The target is RNA 2',3'-cyclic phosphodiesterase from Clostridia.

Target sequence: MRLFIGIKTGCEDYLAELQRRLSELGRGRLTERDNLHITLKFLGEVPPHRVKEICGAMAGVSGRPMSLKCLGVHVFNSKGIISCGVGGDTAALRALAAKLEAALETIGFPKENRPFRAHITLARDFRPNPGADVESIPFSGKAFSVKEMILFESAHVGGRLAYLPLYTQQLR

Starting nanobody (VHH), numbered sequentially along the chain: QVQLQESGGGLVQPGGSLRLSCAASGSVSSFILIGWYRQPPGKQREWVATILQTGILLYADSVKGRFAISRDNAKNTVYLQMNDLKPEDTAVYYCNALKGSGFSWGQGTQVTVSS

In silico complex, binder last:
Amino acid sequence: MRLFIGIKTGCEDYLAELQRRLSELGRGRLTERDNLHITLKFLGEVPPHRVKEICGAMAGVSGRPMSLKCLGVHVFNSKGIISCGVGGDTAALRALAAKLEAALETIGFPKENRPFRAHITLARDFRPNPGADVESIPFSGKAFSVKEMILFESAHVGGRLAYLPLYTQQLR
Amino acid sequence: QVQLQESGGGLVQPGGSLRLSCAASGSVSSFILIGWYRQPPGKQREWVATILQTGILLYADSVKGRFAISRDNAKNTVYLQMNDLKPEDTAVYYCNALKGSGFSWGQGTQVTVSS
């Protein structure tokens, strides 16, 4: 099973408007509305019998609900990943990600060698039109609450990439 | 503390069927997951099947298509329906539950598949 742990924002209308404006400035593969999320930890290919210990690790992570904010459009990397930035209580989000990563390391999931960088992928393989500046797209921001983190399976259902929720851990 | 009690084991011929039950002292709907494990003679305990709180079902490859896990929240019971039983299915079967960060085990029920 291909697994990751993530957060749903509820900001899909706001993010879709950013994606619409992004499409005026270039071409790329837009993230499907239902797939918009913040990734906390990629787990990769995981045998089904290990799902129990992953859920146990998630249940042992302490965290409080937090207020975050979807921001504007960013070029995330040189490989054509375009993201929406995340603001608000990002110190709390980084702390949650660090606790989760530490808990998963104790059961054999290596730490990432890069610092956690909160983002919401809007598009992949994006190629801007000549002279376009995607980071100049105006934005108002959209606040949202984070009350849970979710274990997802990344699978193709009917030929479409889908993120199937396996387990939801409530934040307290 | 959750207590789990397995039942429904016995002697059965190859190709036969059994249904195991796991009765819980608490609400099974509150478990993160509950599942079945088995310990064959002289071997280590191995995973068989899991039902997640969301209702997602997971199976070991060796039992996929022959075994079915289900739950009855009103009876606080999880079932393992075992069909097309083979001699290699002979084991002590255990149920196991995750609630919070803690795991609970039952005492086990013997299943013997022999001609």

The structures and binding effects described here are inferred by computation, and none has been measured.

The first round combines the binder mutations L33Y in CDR1, L52F and Q53D in CDR2, and G100L in CDR3. In the starting design, L33 rests against target K52 and C55, L52 meets target L166, Q53 has no stable partner, and G100 grazes target A59. The variant ranks far worse and is discarded. It cannot be placed reliably on the target, perhaps because the aromatic rings crowd sites fitted to leucine, although no mutation is isolated.

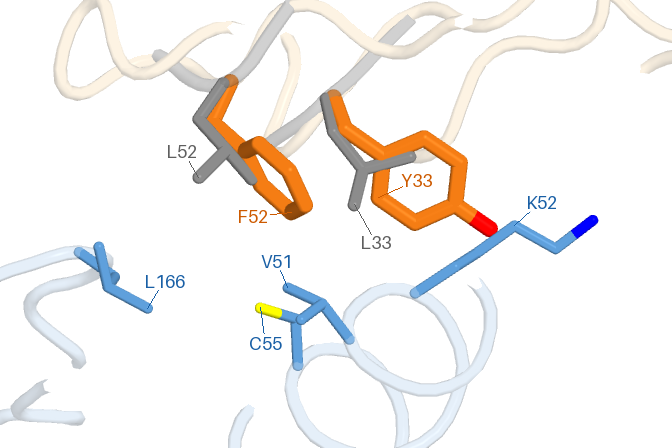
L33Y and L52F, with the variant laid onto the earlier pose, are shown with old side chains in gray, new ones in orange, and target V51, K52, C55 and L166 in blue. Each close-up shows one of several predicted models, with close polar atoms joined by dashes; the text counts only contacts that most of the models share.

The second round makes S101P in CDR3, where the serine lightly brushes target G56, A59 and G60. The calculation favors this mutation, and the variant becomes the parent sequence. The proline has no persistent target contact, so contacts do not explain the gain; it may restrain the loop in a useful shape.

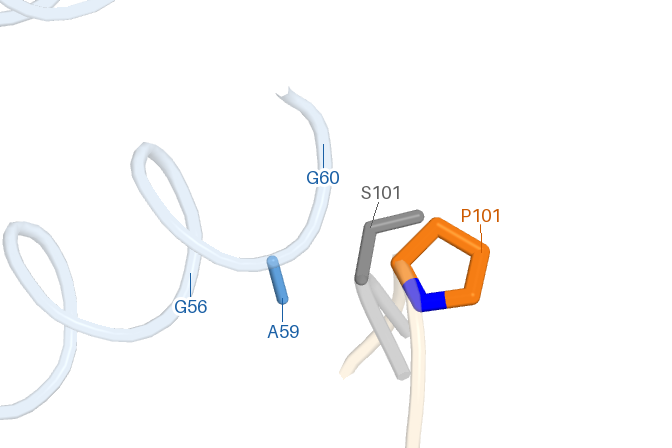
S101P is shown beside target G56, A59 and G60.

Next, I32F and L33I in CDR1 accompany I56L and L58F in CDR2. Binder I32 lies against target C55 and Y167, L33 against target K52 and C55, I56 against target L166, and L58 against target M1 and V51. Predicted affinity is far lower, and the parent sequence is kept. No dependable binding arrangement emerges. All the replacements are hydrophobic, which suggests that this surface also selects for shape.

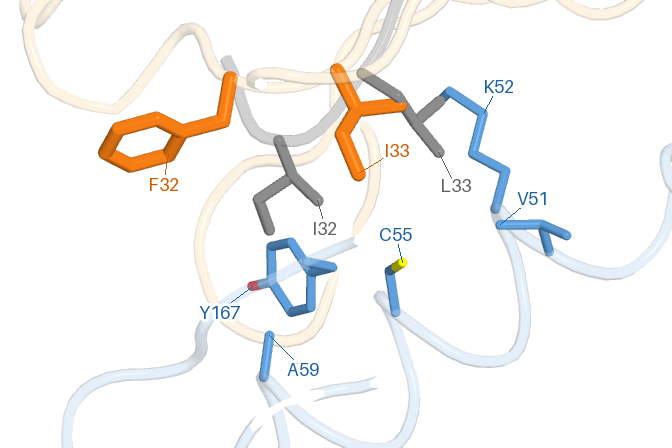
L33I and I32F are shown with target V51, K52, C55, A59 and Y167.

F31M replaces a CDR1 phenylalanine that makes no lasting contact with the target. The ranking is essentially unchanged, and the mutation is not retained. Methionine finds no partner either, consistent with a position outside the interface.

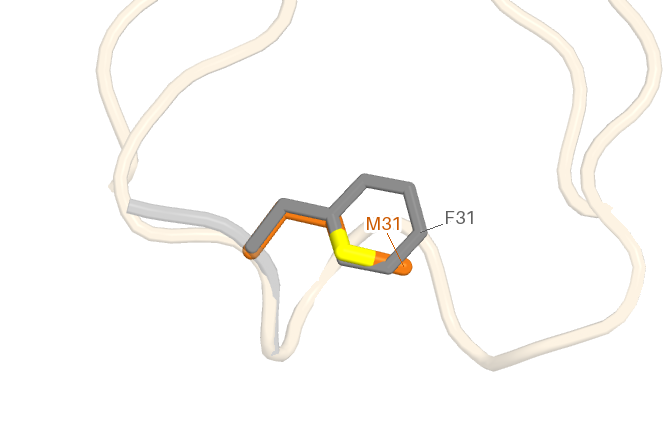
F31M is shown with no target residue near enough to draw.

The fifth round introduces I32L and L33F in CDR1 with L52F and T54L in CDR2. The original CDR1 pair covers target K52, C55 and Y167, while both CDR2 residues contact target L166, with T54 also hydrogen bonding to its backbone. The combination is strongly disfavored by the calculation and is dropped. Its placement is uncertain, possibly because both loops gain bulk at once.

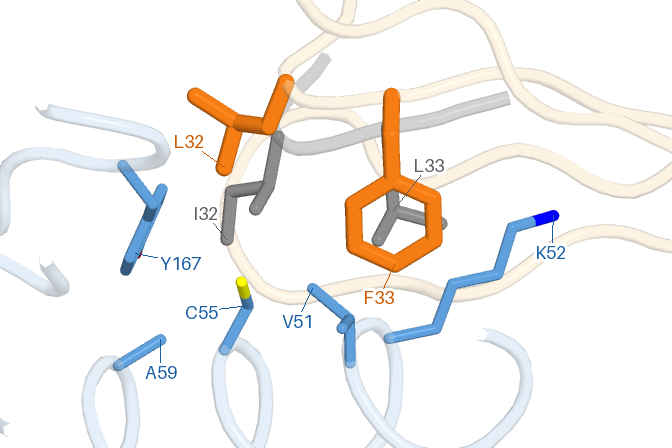
L33F and I32L appear alongside target V51, K52, C55, A59 and Y167.

L58F is then tested alone, at the CDR2 leucine that sits against target M1 and V51. It ranks far worse, so leucine stays. This change suffices to lose a well-defined complex, probably because the rigid ring fits poorly there, and it may have contributed to the result of the third round.

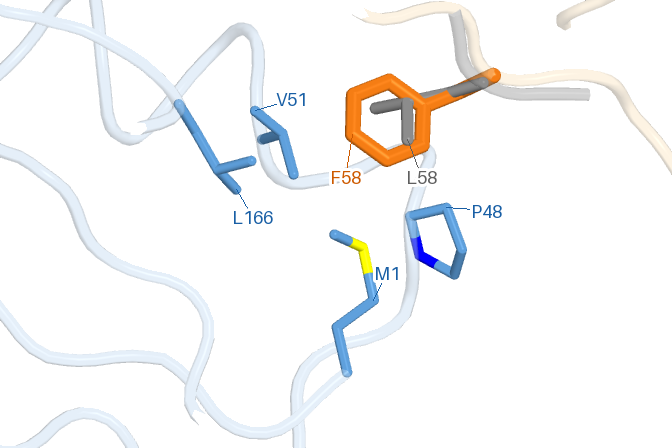
L58F is shown with target M1, P48, V51 and L166.

T54I alters the CDR2 threonine that leans on target L166 and hydrogen bonds to its backbone. Predicted affinity is about the same, and the parent sequence stands. Isoleucine keeps the packing but loses the hydrogen bond. Either the bond contributes little or the added nonpolar surface compensates for it.

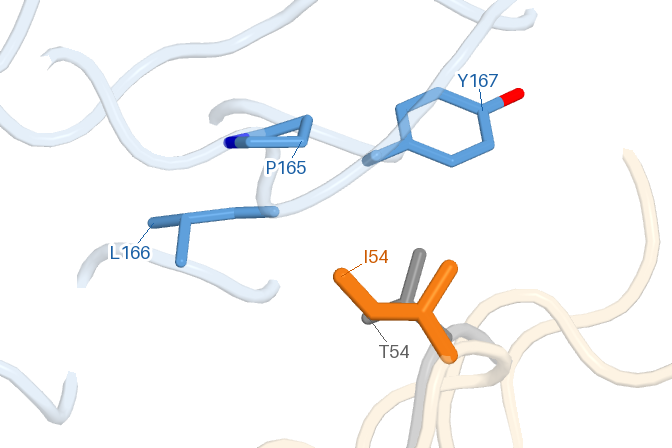
T54I is shown beside target P165, L166 and Y167.

In the eighth round, G100P replaces the CDR3 glycine that skims target A59. The variant ranks level with the parent sequence and is not adopted. Proline makes the same marginal contact, suggesting that the loop neither needs flexibility here nor profits from losing it.

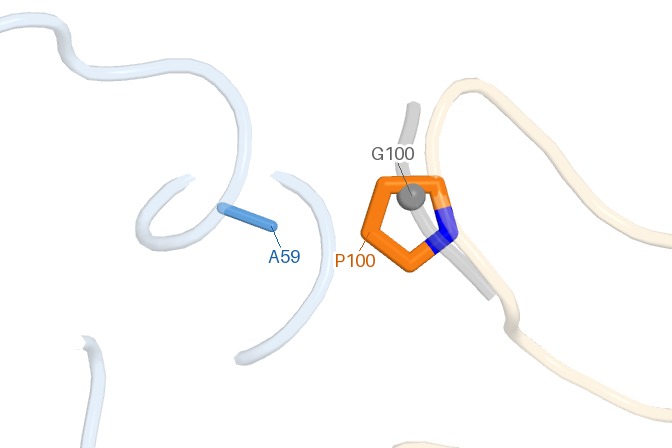
G100P is shown near target A59.

The next round joins L52F and L58M in CDR2 to N96R and F103L in CDR3. Binder L52 contacts target L166, and L58 contacts target M1 and V51; N96 hydrogen bonds to target K52, against which F103 also rests. Predicted affinity is much lower, and the set is rejected. The calculation yields no reliable complex. Arginine would replace a hydrogen bond acceptor with a positive charge beside the lysine, a plausible penalty that cannot be separated from the other changes.

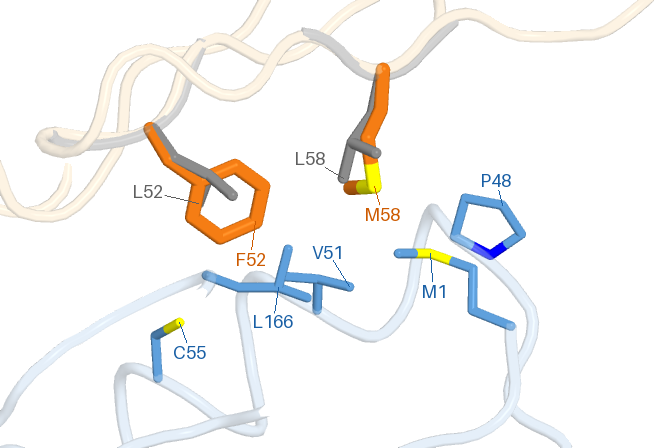
L58M and L52F are laid onto the earlier pose, with target M1, P48, V51, C55 and L166.

L52I exchanges the CDR2 leucine on target L166 for its isomer. It ranks worse and is not kept. Isoleucine still reaches target L166, so the contacts alone do not account for the loss. Branching closer to the backbone may make the fit less snug.

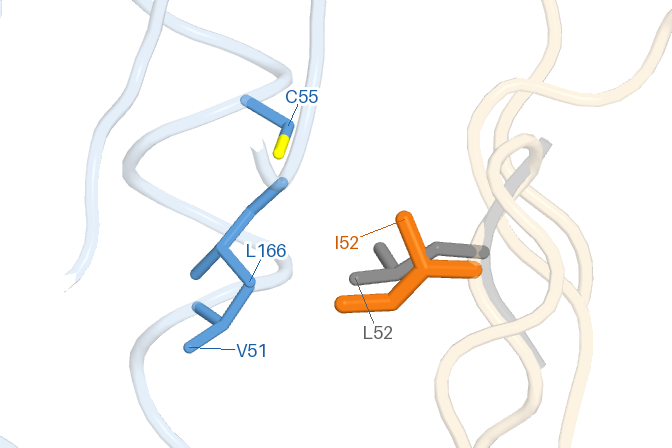
L52I is shown with target V51, C55 and L166.

I56V shortens another CDR2 side chain that lies on target L166. Predicted affinity is higher, and V56 joins P101 in the parent sequence. Valine preserves the contact, and in this background binder L52 also reaches target V51. The smaller residue may let the loop settle more comfortably.

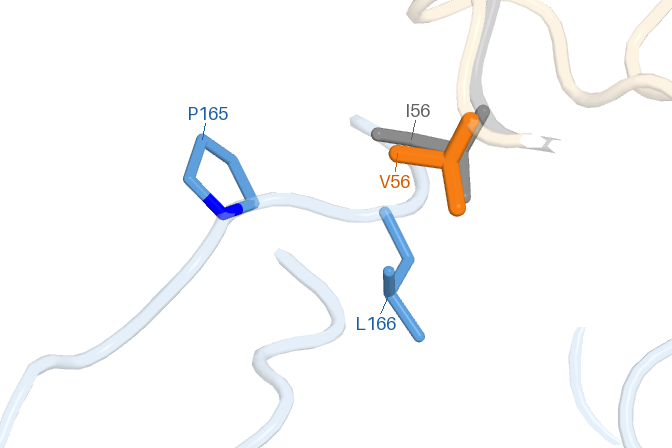
I56V is shown beside target P165 and L166.

The twelfth round makes L52N, at the CDR2 leucine now touching target V51 and L166. The calculation strongly disfavors it, and leucine is retained. No binding geometry is predicted with confidence. Asparagine is close to leucine in size, so the likely cost is placing a polar amide against nonpolar side chains.

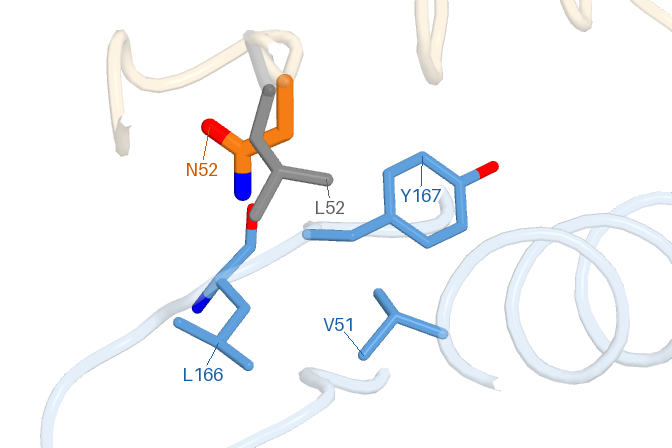
L52N is laid onto the earlier pose, near target V51, L166 and Y167.

The following round spreads across the loops, with I32V in CDR1, L52I in CDR2, and P101V and F103L in CDR3. Beforehand, I32 meets target C55 and Y167, L52 meets target V51 and L166, P101 brushes target G56, A59 and G60, and F103 lies along target K52. The variant ranks far worse and is set aside. V32 and L103 keep their predecessors' partners and V101 settles on target A59, but I52 retains only target L166. Packing is also lost between binder L33 and target C55, binder Y37 and target K52, and binder L98 and target G56. The interface appears to loosen broadly, with L52I, already disfavored alone, probably one contributor.

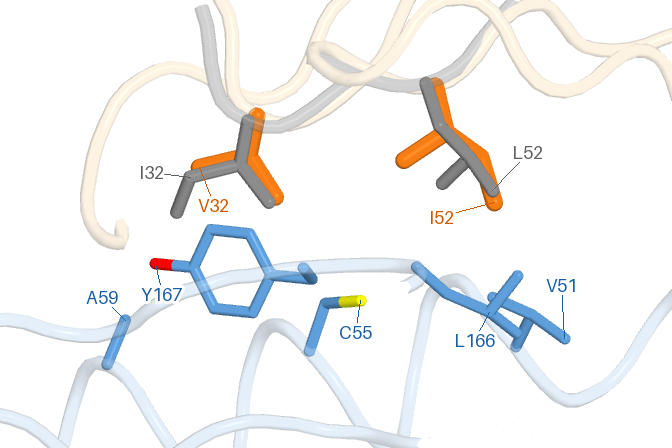
I32V and L52I are shown with target V51, C55, A59, L166 and Y167.

The fourteenth round combines S30N and I34V in CDR1, T54I in CDR2 and G102R in CDR3. Of the original residues, only T54 steadily engages the target, through packing and a backbone hydrogen bond at L166. The variant ranks better, and all four mutations enter the parent sequence. I54 rests on target L166 without the hydrogen bond, while N30, V34 and R102 make no stable target contact. Elsewhere, binder P101 now sits against target A59, and binder L52 loses target V51. Since T54I alone was neutral in an earlier background, the gain may reflect indirect adjustment of the loops, but no single mutation can be credited.

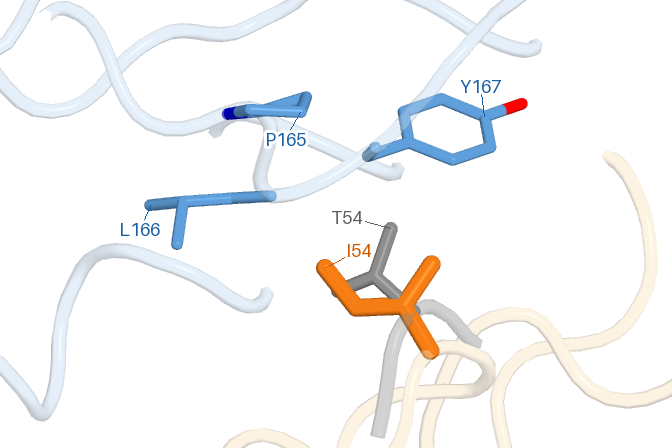
T54I appears with target P165, L166 and Y167.

L33Q changes the CDR1 leucine lying against target K52 and C55. Predicted affinity is far lower, and the mutation is discarded. The nanobody is modelled in a different pose, where Q33 only grazes target D34 and Y163. A polar side chain apparently cannot supply the packing that holds the original arrangement.

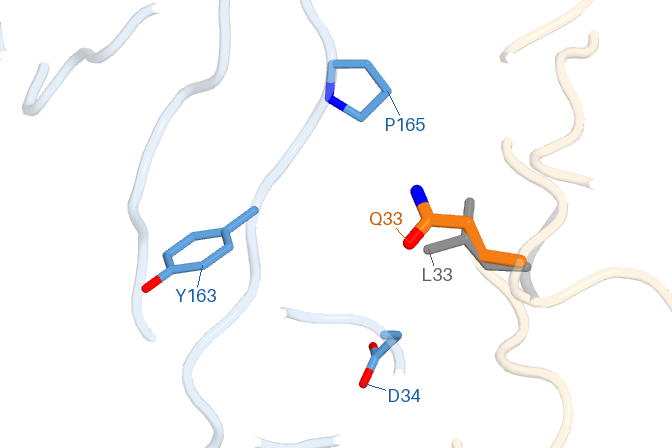
L33Q is shown with the old binder laid onto the new pose, near target D34, Y163 and P165.

Another round brings together L33I in CDR1, I54V in CDR2, and N96Y and F103I in CDR3. Binder L33, N96 and F103 all engage target K52, N96 by a hydrogen bond; L33 also touches target C55, and I54 touches target L166. The set is heavily disfavored by the calculation and is not carried forward. The binder has no well-determined placement, plausibly because so much of the enclosure around the lysine changes together.

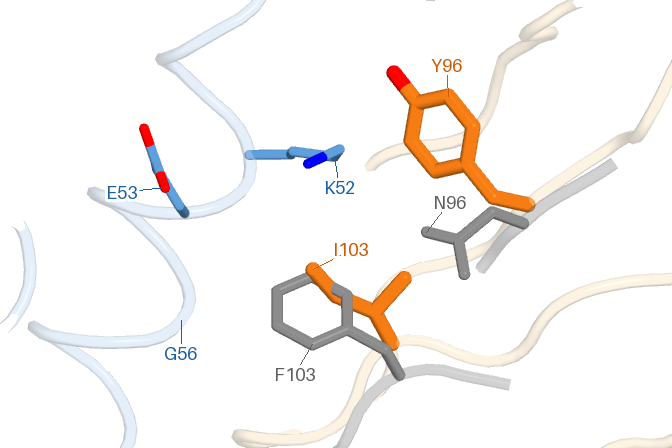
F103I and N96Y are shown with target K52, E53 and G56.

F103W enlarges the CDR3 ring that flanks target K52. It ranks worse, and phenylalanine remains. Tryptophan still contacts the lysine and binder L52 regains target V51, but binder L98 loses its packing with target G56, as does P101 with target A59. The larger ring may push CDR3 away from the target helix.

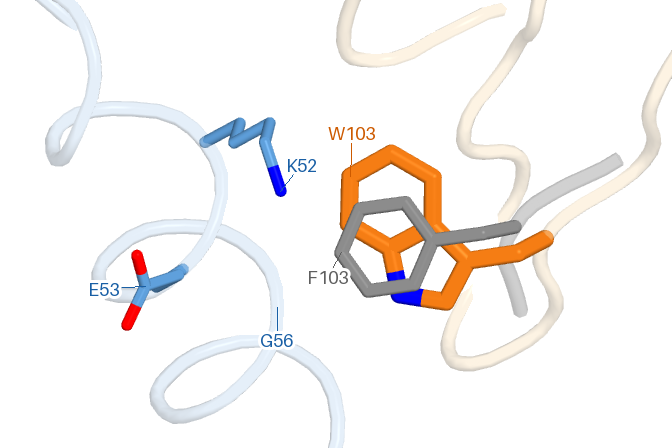
F103W is shown beside target K52, E53 and G56.

L33F places a ring at the CDR1 position where leucine meets target K52 and C55. Predicted affinity is much lower, and the parent sequence is unchanged. No trustworthy complex is obtained. Together with L33Q, this suggests that the site requires both the nonpolar character and the dimensions of leucine.

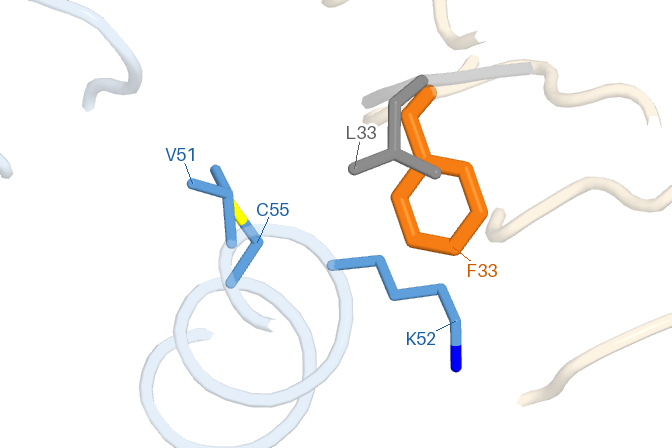
L33F is shown with target V51, K52 and C55.

The best design overall comes from the fourteenth round and carries S30N, I34V, T54I, I56V, S101P and G102R. It ranks far better than the starting nanobody, and its interface is predicted with confidence.

Final sequence: QVQLQESGGGLVQPGGSLRLSCAASGSVSNFILVGWYRQPPGKQREWVATILQIGVLLYADSVKGRFAISRDNAKNTVYLQMNDLKPEDTAVYYCNALKGPRFSWGQGTQVTVSS

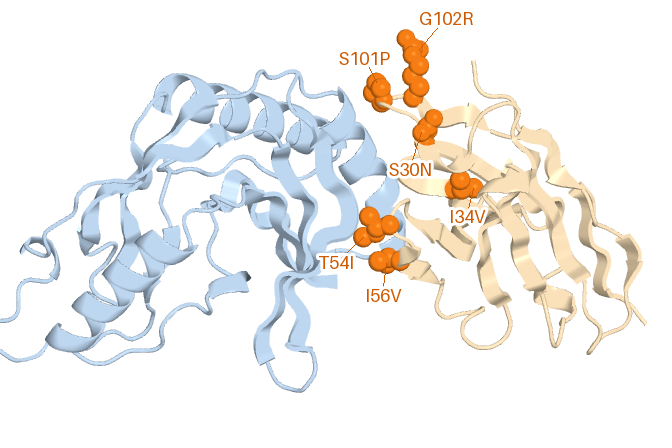
The whole final complex is shown with the target in pale blue, the binder in pale orange, and side chains that differ from the start as orange spheres.

The predictions favor a binder that surrounds target K52, with hydrogen bonds from framework Y37 and CDR3 N96 and packing from L33, Y37 and F103. Nonpolar contacts extend from this center: binder I32 on target C55 and Y167, L98 on target C55 and G56, and framework W47 on target P48 and H49. Binder Y37, W47 and L98 are never mutated, and I32 and N96 change only in combinations, so their importance rests largely on the modelled contacts. Around target L166, the calculation prefers aliphatic side chains in CDR2, with leucine at 52 and valine at 56, while position 54 accepts isoleucine or threonine. It also prefers leucine at binder positions 33 and 58, proline at 101, and phenylalanine over tryptophan at 103. The changes to avoid, by these predictions, are polar amides at binder positions 33 and 52, aromatic rings at 33 and 58, isoleucine at 52, and the replacement of several close-packed interface residues at once.